# Designing an antibody Fv against a Chitinophaga helix-turn-helix protein

Target, a helix-turn-helix protein from Chitinophaga: MSNYMEELYIFAFNVTAAQNARGFSEMDLAAIMGVEVSYLNKILNARRQPGFRMIHRIAEALDMPAGELLSTIPPPEELQKFKESLIELHRKNLERKKQQAASKPRNSKTTRKNSTAAK

Starting Fv, with heavy (HC) and light (LC) chains each numbered sequentially: VH: QVQLQQSGAEVMKPGASVKISCKGTGYTSTNHYIEWVKQRPGHGLERIGEISLVIGKPNYNEKFRGKATFTADKSSKTAYMQLSSLTSEDSAVYYCARTSLFYPYDRYWGQGTSVTVSS VL: DVLMTQTPLSLPVSLGDQASISCRSSQSINSSLGYNTLEWYLQKPGQSPKLLIYKFSNRASGVPDRFSGSGSGTDFTLKISRVEAEDLGVYYCFQRRGLTGTFGGGTKLEIK

Structure prediction before any mutation:
Amino acid sequence: MSNYMEELYIFAFNVTAAQNARGFSEMDLAAIMGVEVSYLNKILNARRQPGFRMIHRIAEALDMPAGELLSTIPPPEELQKFKESLIELHRKNLERKKQQAASKPRNSKTTRKNSTAAK
Amino acid sequence: QVQLQQSGAEVMKPGASVKISCKGTGYTSTNHYIEWVKQRPGHGLERIGEISLVIGKPNYNEKFRGKATFTADKSSKTAYMQLSSLTSEDSAVYYCARTSLFYPYDRYWGQGTSVTVSS
Amino acid sequence: DVLMTQTPLSLPVSLGDQASISCRSSQSINSSLGYNTLEWYLQKPGQSPKLLIYKFSNRASGVPDRFSGSGSGTDFTLKISRVEAEDLGVYYCFQRRGLTGTFGGGTKLEIK
């Protein structure tokens, strides 16, 4: 019995590894596929499940069989490090959003009301 | 029938530049690399580098950085290599080869282009 | 990058002999994911190189079964069980790691 999240991580790992072996950035791969880079990034971070057509398009862009992306089992330690890096990235992004929200006053009585925060 | 046709032999003077072409026929996909290989008389094969035909992104062996320049025309499936500041050490047969990360058994080679640099 | 040392430089044989060509890499090239590979090529006089073996031990399409590749780590071998006249030429090993790759120095297989 397999967890569909485990399969999603395996797919994301295998795509990332093949992309790196080709020397493609995420932007390069997205351009070859004809998709927005933000959409591809969500797939590669295991935040979006690709459909069958998308799996096929990724495989074509990487010049490899779709079956290799789906079923090749990564070394367990490398896969685990990959999962932890994606989870940590997500945690850091959530924490950054919390810090941005906390430092930006809303309708409170402060001297920075409605000023545009740079960046 | 997949074929790579290279431009004809060149006789050049020292200090000149030469541009060699490699045209692919018999297939429709451009999702591969064209690899360039040098062979001097009495020497073995030496990899110069490769270019992605789909995005035009070159990758060079450090030894040839500044000597070789790769370009590509995706629509005609043609890759080019320019050699600059020619010396007698550049006298060689130059091969192009279609390469794939996961399908090396489908590799096809051009017939070679002889470059002779004479004073 | 990875250096490939190929021996012998010249290998004189009689037809029907077994031939064995060695290639040693400066670094281990094993990969569980197959992104590192070792290939063998034959170049006959006046011709482009032709792939014989890919991914360490797999024969390319149309390559006779008298050719076999073996090895792991840093030591790799190409064997020809019974040399035929059509096998004469220069053999090269080649390691590939993504966008990088290195040829061995070559071994000339020739009639004694």

All structures and binding outcomes here are computed predictions, and none comes from an assay.

## Trial 1: HC Y33F

HC Y33, in CDR-H1, packs against target R22 and hydrogen-bonds to its backbone. Does Y33F leave predicted affinity unchanged?

Result: No, predicted affinity rises, and this becomes the template, the best design so far. HC F33 touches target R22 and F24. Its hydrogen bond is gone, as is one from HC N31 to target A61, so nonpolar packing probably matters more here than the hydroxyl.

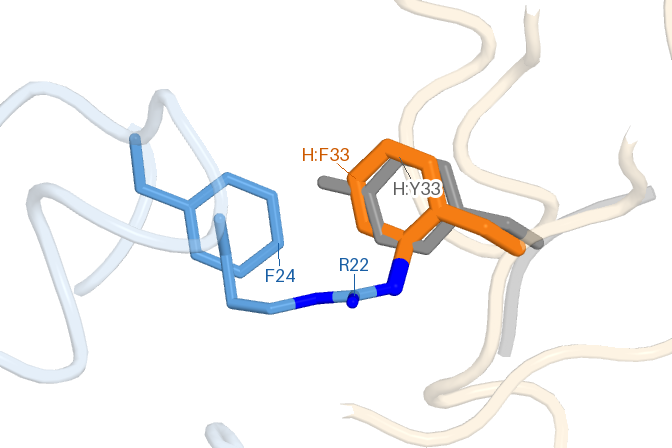
HC Y33F beside target R22 and F24, with the old side chain gray, the new one orange and target residues blue. These views use one predicted model apiece and draw its polar contacts as dashes; some don't hold up in repeat predictions, and the text doesn't count them.

## Trial 2: LC G98V

LC G98, in CDR-L3, grazes target A21. In what direction, if any, would G98V move binding?

Result: Downward, in the prediction, so the template stays. The valine packs against A21, and HC Y103 gains a hydrogen bond to the target M64 backbone. These gains do not explain the decline; the loop may need glycine's flexibility or small size.

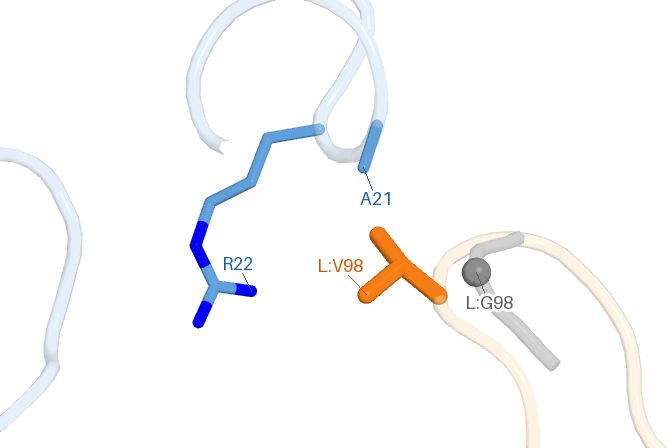
LC G98V near target A21 and R22, with the old binder overlaid on the new pose.

## Trial 3: HC F102R

HC F102, in CDR-H3, rests on target M64, P65 and E68. Compared with the template, does F102R improve binding?

Result: No, predicted binding is on a par, and F102 stays. The arginine lies against target E60, D63 and M64, and the backbones of HC 101 and 102 hydrogen-bond to that of D63. LC K55 gains a salt bridge to target E68, while HC Y103 leaves M64 and P65. Polar gains seem to offset lost packing.

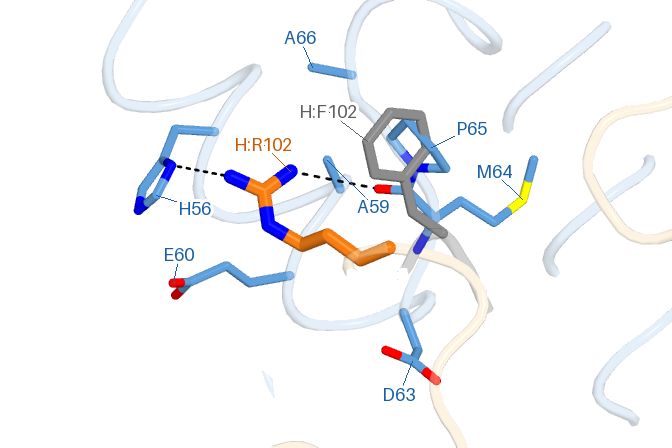
HC F102R near target E60, D63, M64 and P65, with the old binder overlaid on the new pose.

## Trial 4: HC V54T + LC S32R

HC V54, in CDR-H2, packs against target I32, while LC S32, in CDR-L1, only brushes target P75. How would you describe this pair's impact on binding?

Result: Strongly negative, according to the prediction, and both are dropped. No reliable pose emerges. A hydroxyl beside I32 or a charge beside P75 could be unfavorable, but the effects cannot be separated.

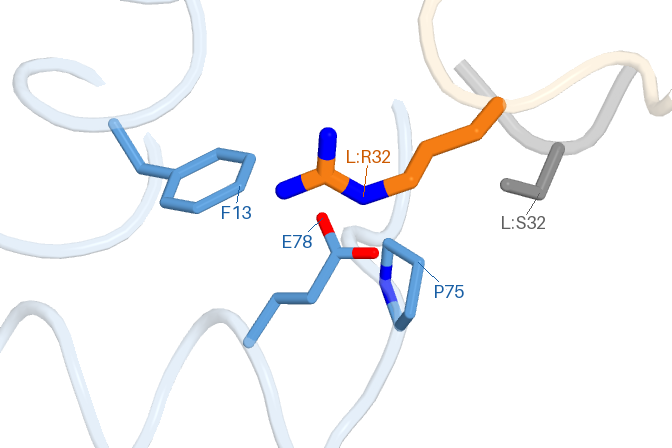
LC S32R near target F13, P75 and E78, overlaid on the earlier design's pose.

## Trial 5: HC F102K + LC S32W

HC F102 covers target M64, P65 and E68, and LC S32 sits at the edge of target P75. What do these mutations do to binding?

Result: They leave predicted binding about the same, and neither is kept. The lysine forms a salt bridge with target E60 and a backbone hydrogen bond with D63. The tryptophan spreads over target F13, A17, T72 and P75. HC Y103 again loses M64 and P65, so gains and losses may cancel.

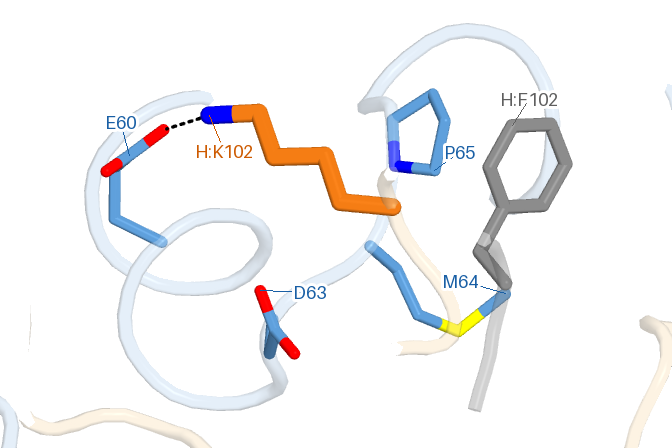
HC F102K near target E60, D63, M64 and P65, with the old binder overlaid on the new pose.

## Trial 6: HC L101I

HC L101, in CDR-H3, lies against target A18, A21 and R22. Does L101I leave affinity intact?

Result: Yes, predicted affinity is roughly intact, and the template keeps leucine. The isoleucine only skims R22, but HC Y103 gains a hydrogen bond to the target M64 backbone, which may compensate.

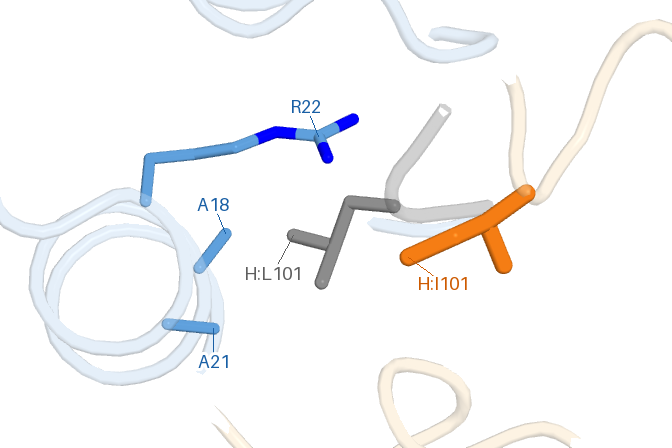
HC L101I beside target A18, A21 and R22.

## Trial 7: HC F102L

HC F102 sets its ring against target M64, P65 and E68. Which way, if any, would F102L move binding?

Result: Sharply downward in the prediction, with no dependable pose, so F102 remains. Leucine may offer neither the ring's broad surface nor the reach and charge that let arginine and lysine settle near target E60.

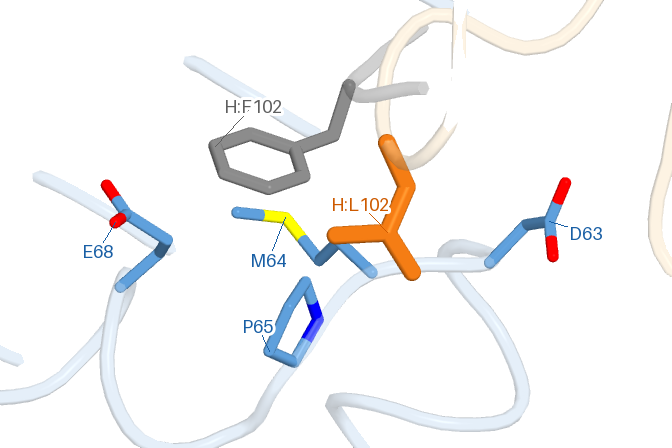
HC F102L near target D63, M64, P65 and E68, overlaid on the earlier design's pose.

## Trial 8: HC L101I + HC F102P

Together, HC L101 and F102 span target A18, A21, R22, M64, P65 and E68. Does this version bind better than the template?

Result: No, predicted binding declines steeply, the pose is uncertain, and the pair is discarded. L101I alone is tolerated, which points to proline or the combination. Proline removes the aromatic ring and restricts the backbone, possibly distorting CDR-H3.

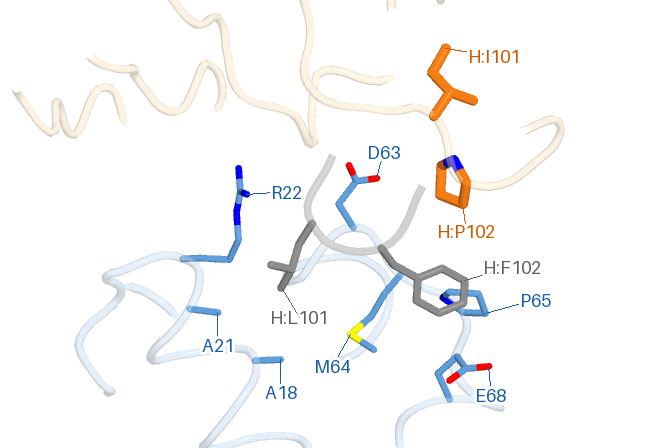
HC L101I + HC F102P near target A21, R22, M64 and P65, overlaid on the earlier design's pose.

## Trial 9: LC Y35L

LC Y35, in CDR-L1, contacts target A17, A18 and M64. What is the impact of Y35L on binding?

Result: Positive, the prediction suggests, and Y35L joins the template. The leucine keeps A18 and M64, while nearby LC L33 gains target N14, M64 and T72. The smaller side chain probably lets the loop settle closer.

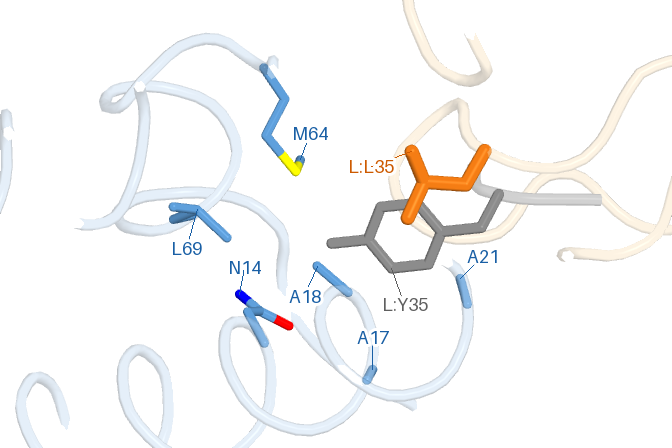
LC Y35L near target A17, A18 and M64.

## Trial 10: LC L99V

LC L99, in CDR-L3, leans on target R22 and G23. What does L99V do to binding?

Result: Predicted binding hardly changes, and L99 is retained. The valine keeps R22 and trades G23 for a backbone hydrogen bond with target A21, apparently an even exchange.

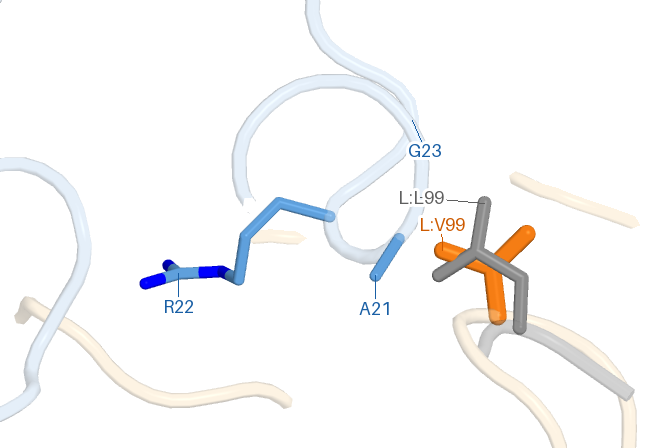
LC L99V beside target A21, R22 and G23.

## Trial 11: LC L33A

LC L33, in CDR-L1, now reaches target N14, A18, M64, E68 and T72. Is affinity preserved with L33A?

Result: No, predicted affinity drops, so leucine stays. Alanine reaches only N14 and T72, and LC L35 also loses target M64. A methyl group is probably too small to fill this space between target helices.

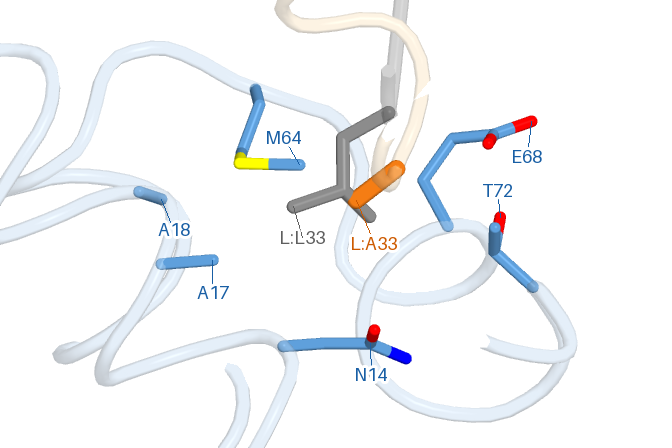
LC L33A among target N14, A18, M64, E68 and T72.

## Trial 12: HC V54I + LC G98W

HC V54 touches target I32, and LC G98 has slight contact with target A21. In what direction, if any, would this pair shift binding?

Result: Far downward, by prediction, and neither is carried forward. The isoleucine still meets I32. The tryptophan covers target A21 and R22, both of which HC L101 loses, and HC N31 leaves target D63. Crowding at LC 98 would fit the G98V result, though V54I may contribute.

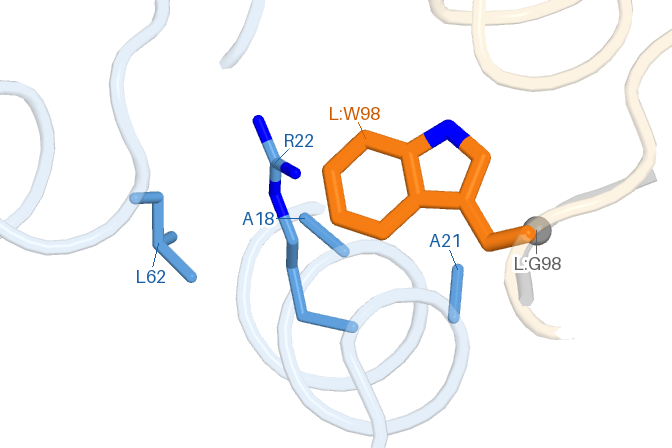
LC G98W near target A18, A21, R22 and L62.

## Trial 13: HC K57N

HC K57, in CDR-H2, forms a salt bridge with target D28 and hydrogen-bonds to the target G23 backbone. Does K57N improve on the template?

Result: No, predicted binding falls a long way, with no trustworthy pose, and lysine stays. Short, neutral asparagine cannot form the salt bridge and probably cannot reach G23.

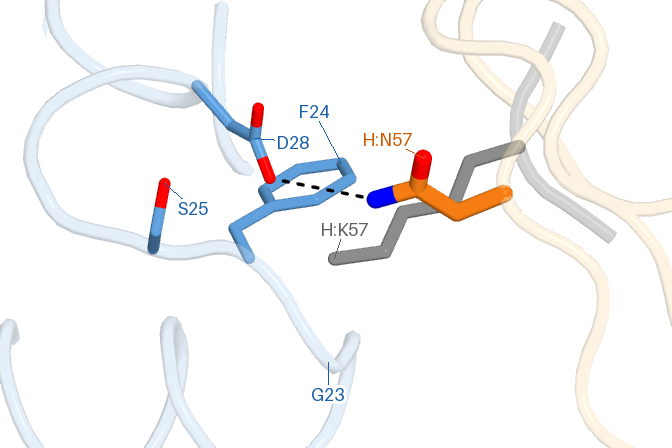
HC K57N near target G23 and D28, overlaid on the earlier design's pose.

## Trial 14: HC S52H + LC S32Y

HC S52, in CDR-H2, just brushes target F24, and LC S32 has no consistent target contact. How would you describe their joint impact on binding?

Result: Positive in the prediction, and both enter the template. The histidine packs against F24. The tyrosine covers target F13, A17, T72, P74 and P75 and hydrogen-bonds to N14. HC N31 regains its bond to target A61, while HC V54 loses target I32. Both rings plausibly fill unused space, but neither can be credited separately.

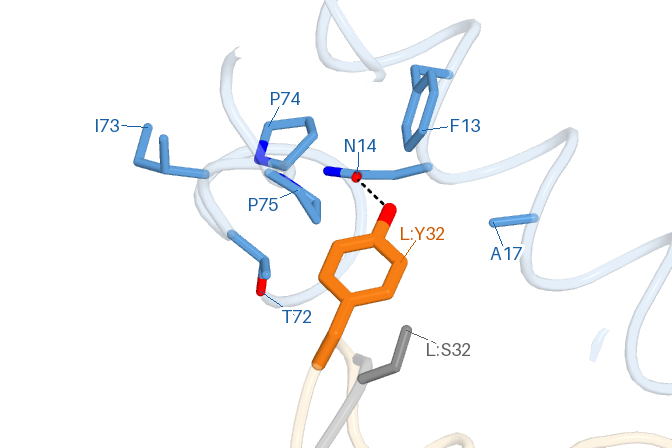
LC S32Y among target F13, N14, A17, T72, P74 and P75.

## What does this target want from a binder?

The best design carries HC Y33F + HC S52H + LC S32Y + LC Y35L. It has a confidently modelled interface and is predicted to bind far better than the start.

Final sequence: VH: QVQLQQSGAEVMKPGASVKISCKGTGYTSTNHFIEWVKQRPGHGLERIGEIHLVIGKPNYNEKFRGKATFTADKSSKTAYMQLSSLTSEDSAVYYCARTSLFYPYDRYWGQGTSVTVSS VL: DVLMTQTPLSLPVSLGDQASISCRSSQSINSYLGLNTLEWYLQKPGQSPKLLIYKFSNRASGVPDRFSGSGSGTDFTLKISRVEAEDLGVYYCFQRRGLTGTFGGGTKLEIK

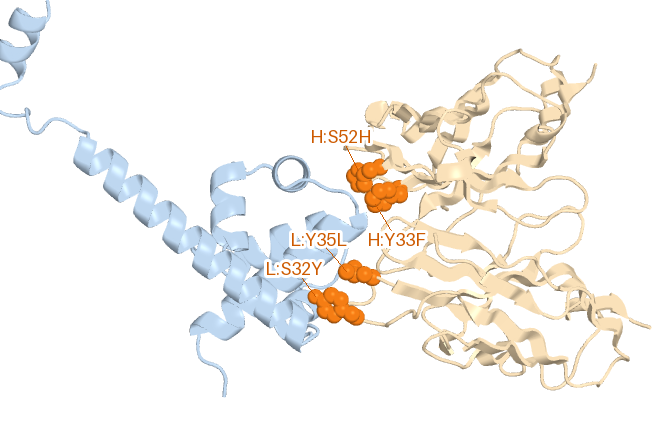
The final complex, with the target pale blue, the binder pale orange and side chains that differ from the start as orange spheres.

The predictions favor phenylalanine at HC 33, against target R22 and F24, and leucines at LC 33 and 35, along the target's N14 to A21 stretch. They also favor, as a pair, histidine at HC 52 beside target F24 and tyrosine at LC 32 over target F13 and P75.

The main polar anchor appears to be HC K57, whose length and positive charge suit target D28. HC N31 and S100 add hydrogen bonds at target E60, A61 and D63, though neither is varied. HC 102 works with an aromatic ring on target M64 and P65, or about equally with a long, positive side chain near E60. HC 101 tolerates isoleucine, and LC 99 tolerates valine.

The predictions argue against bulk at LC 98, alanine at LC 33, asparagine at HC 57, and leucine or probably proline at HC 102. Extra contacts alone are a poor guide, since a larger side chain can displace a useful neighbor.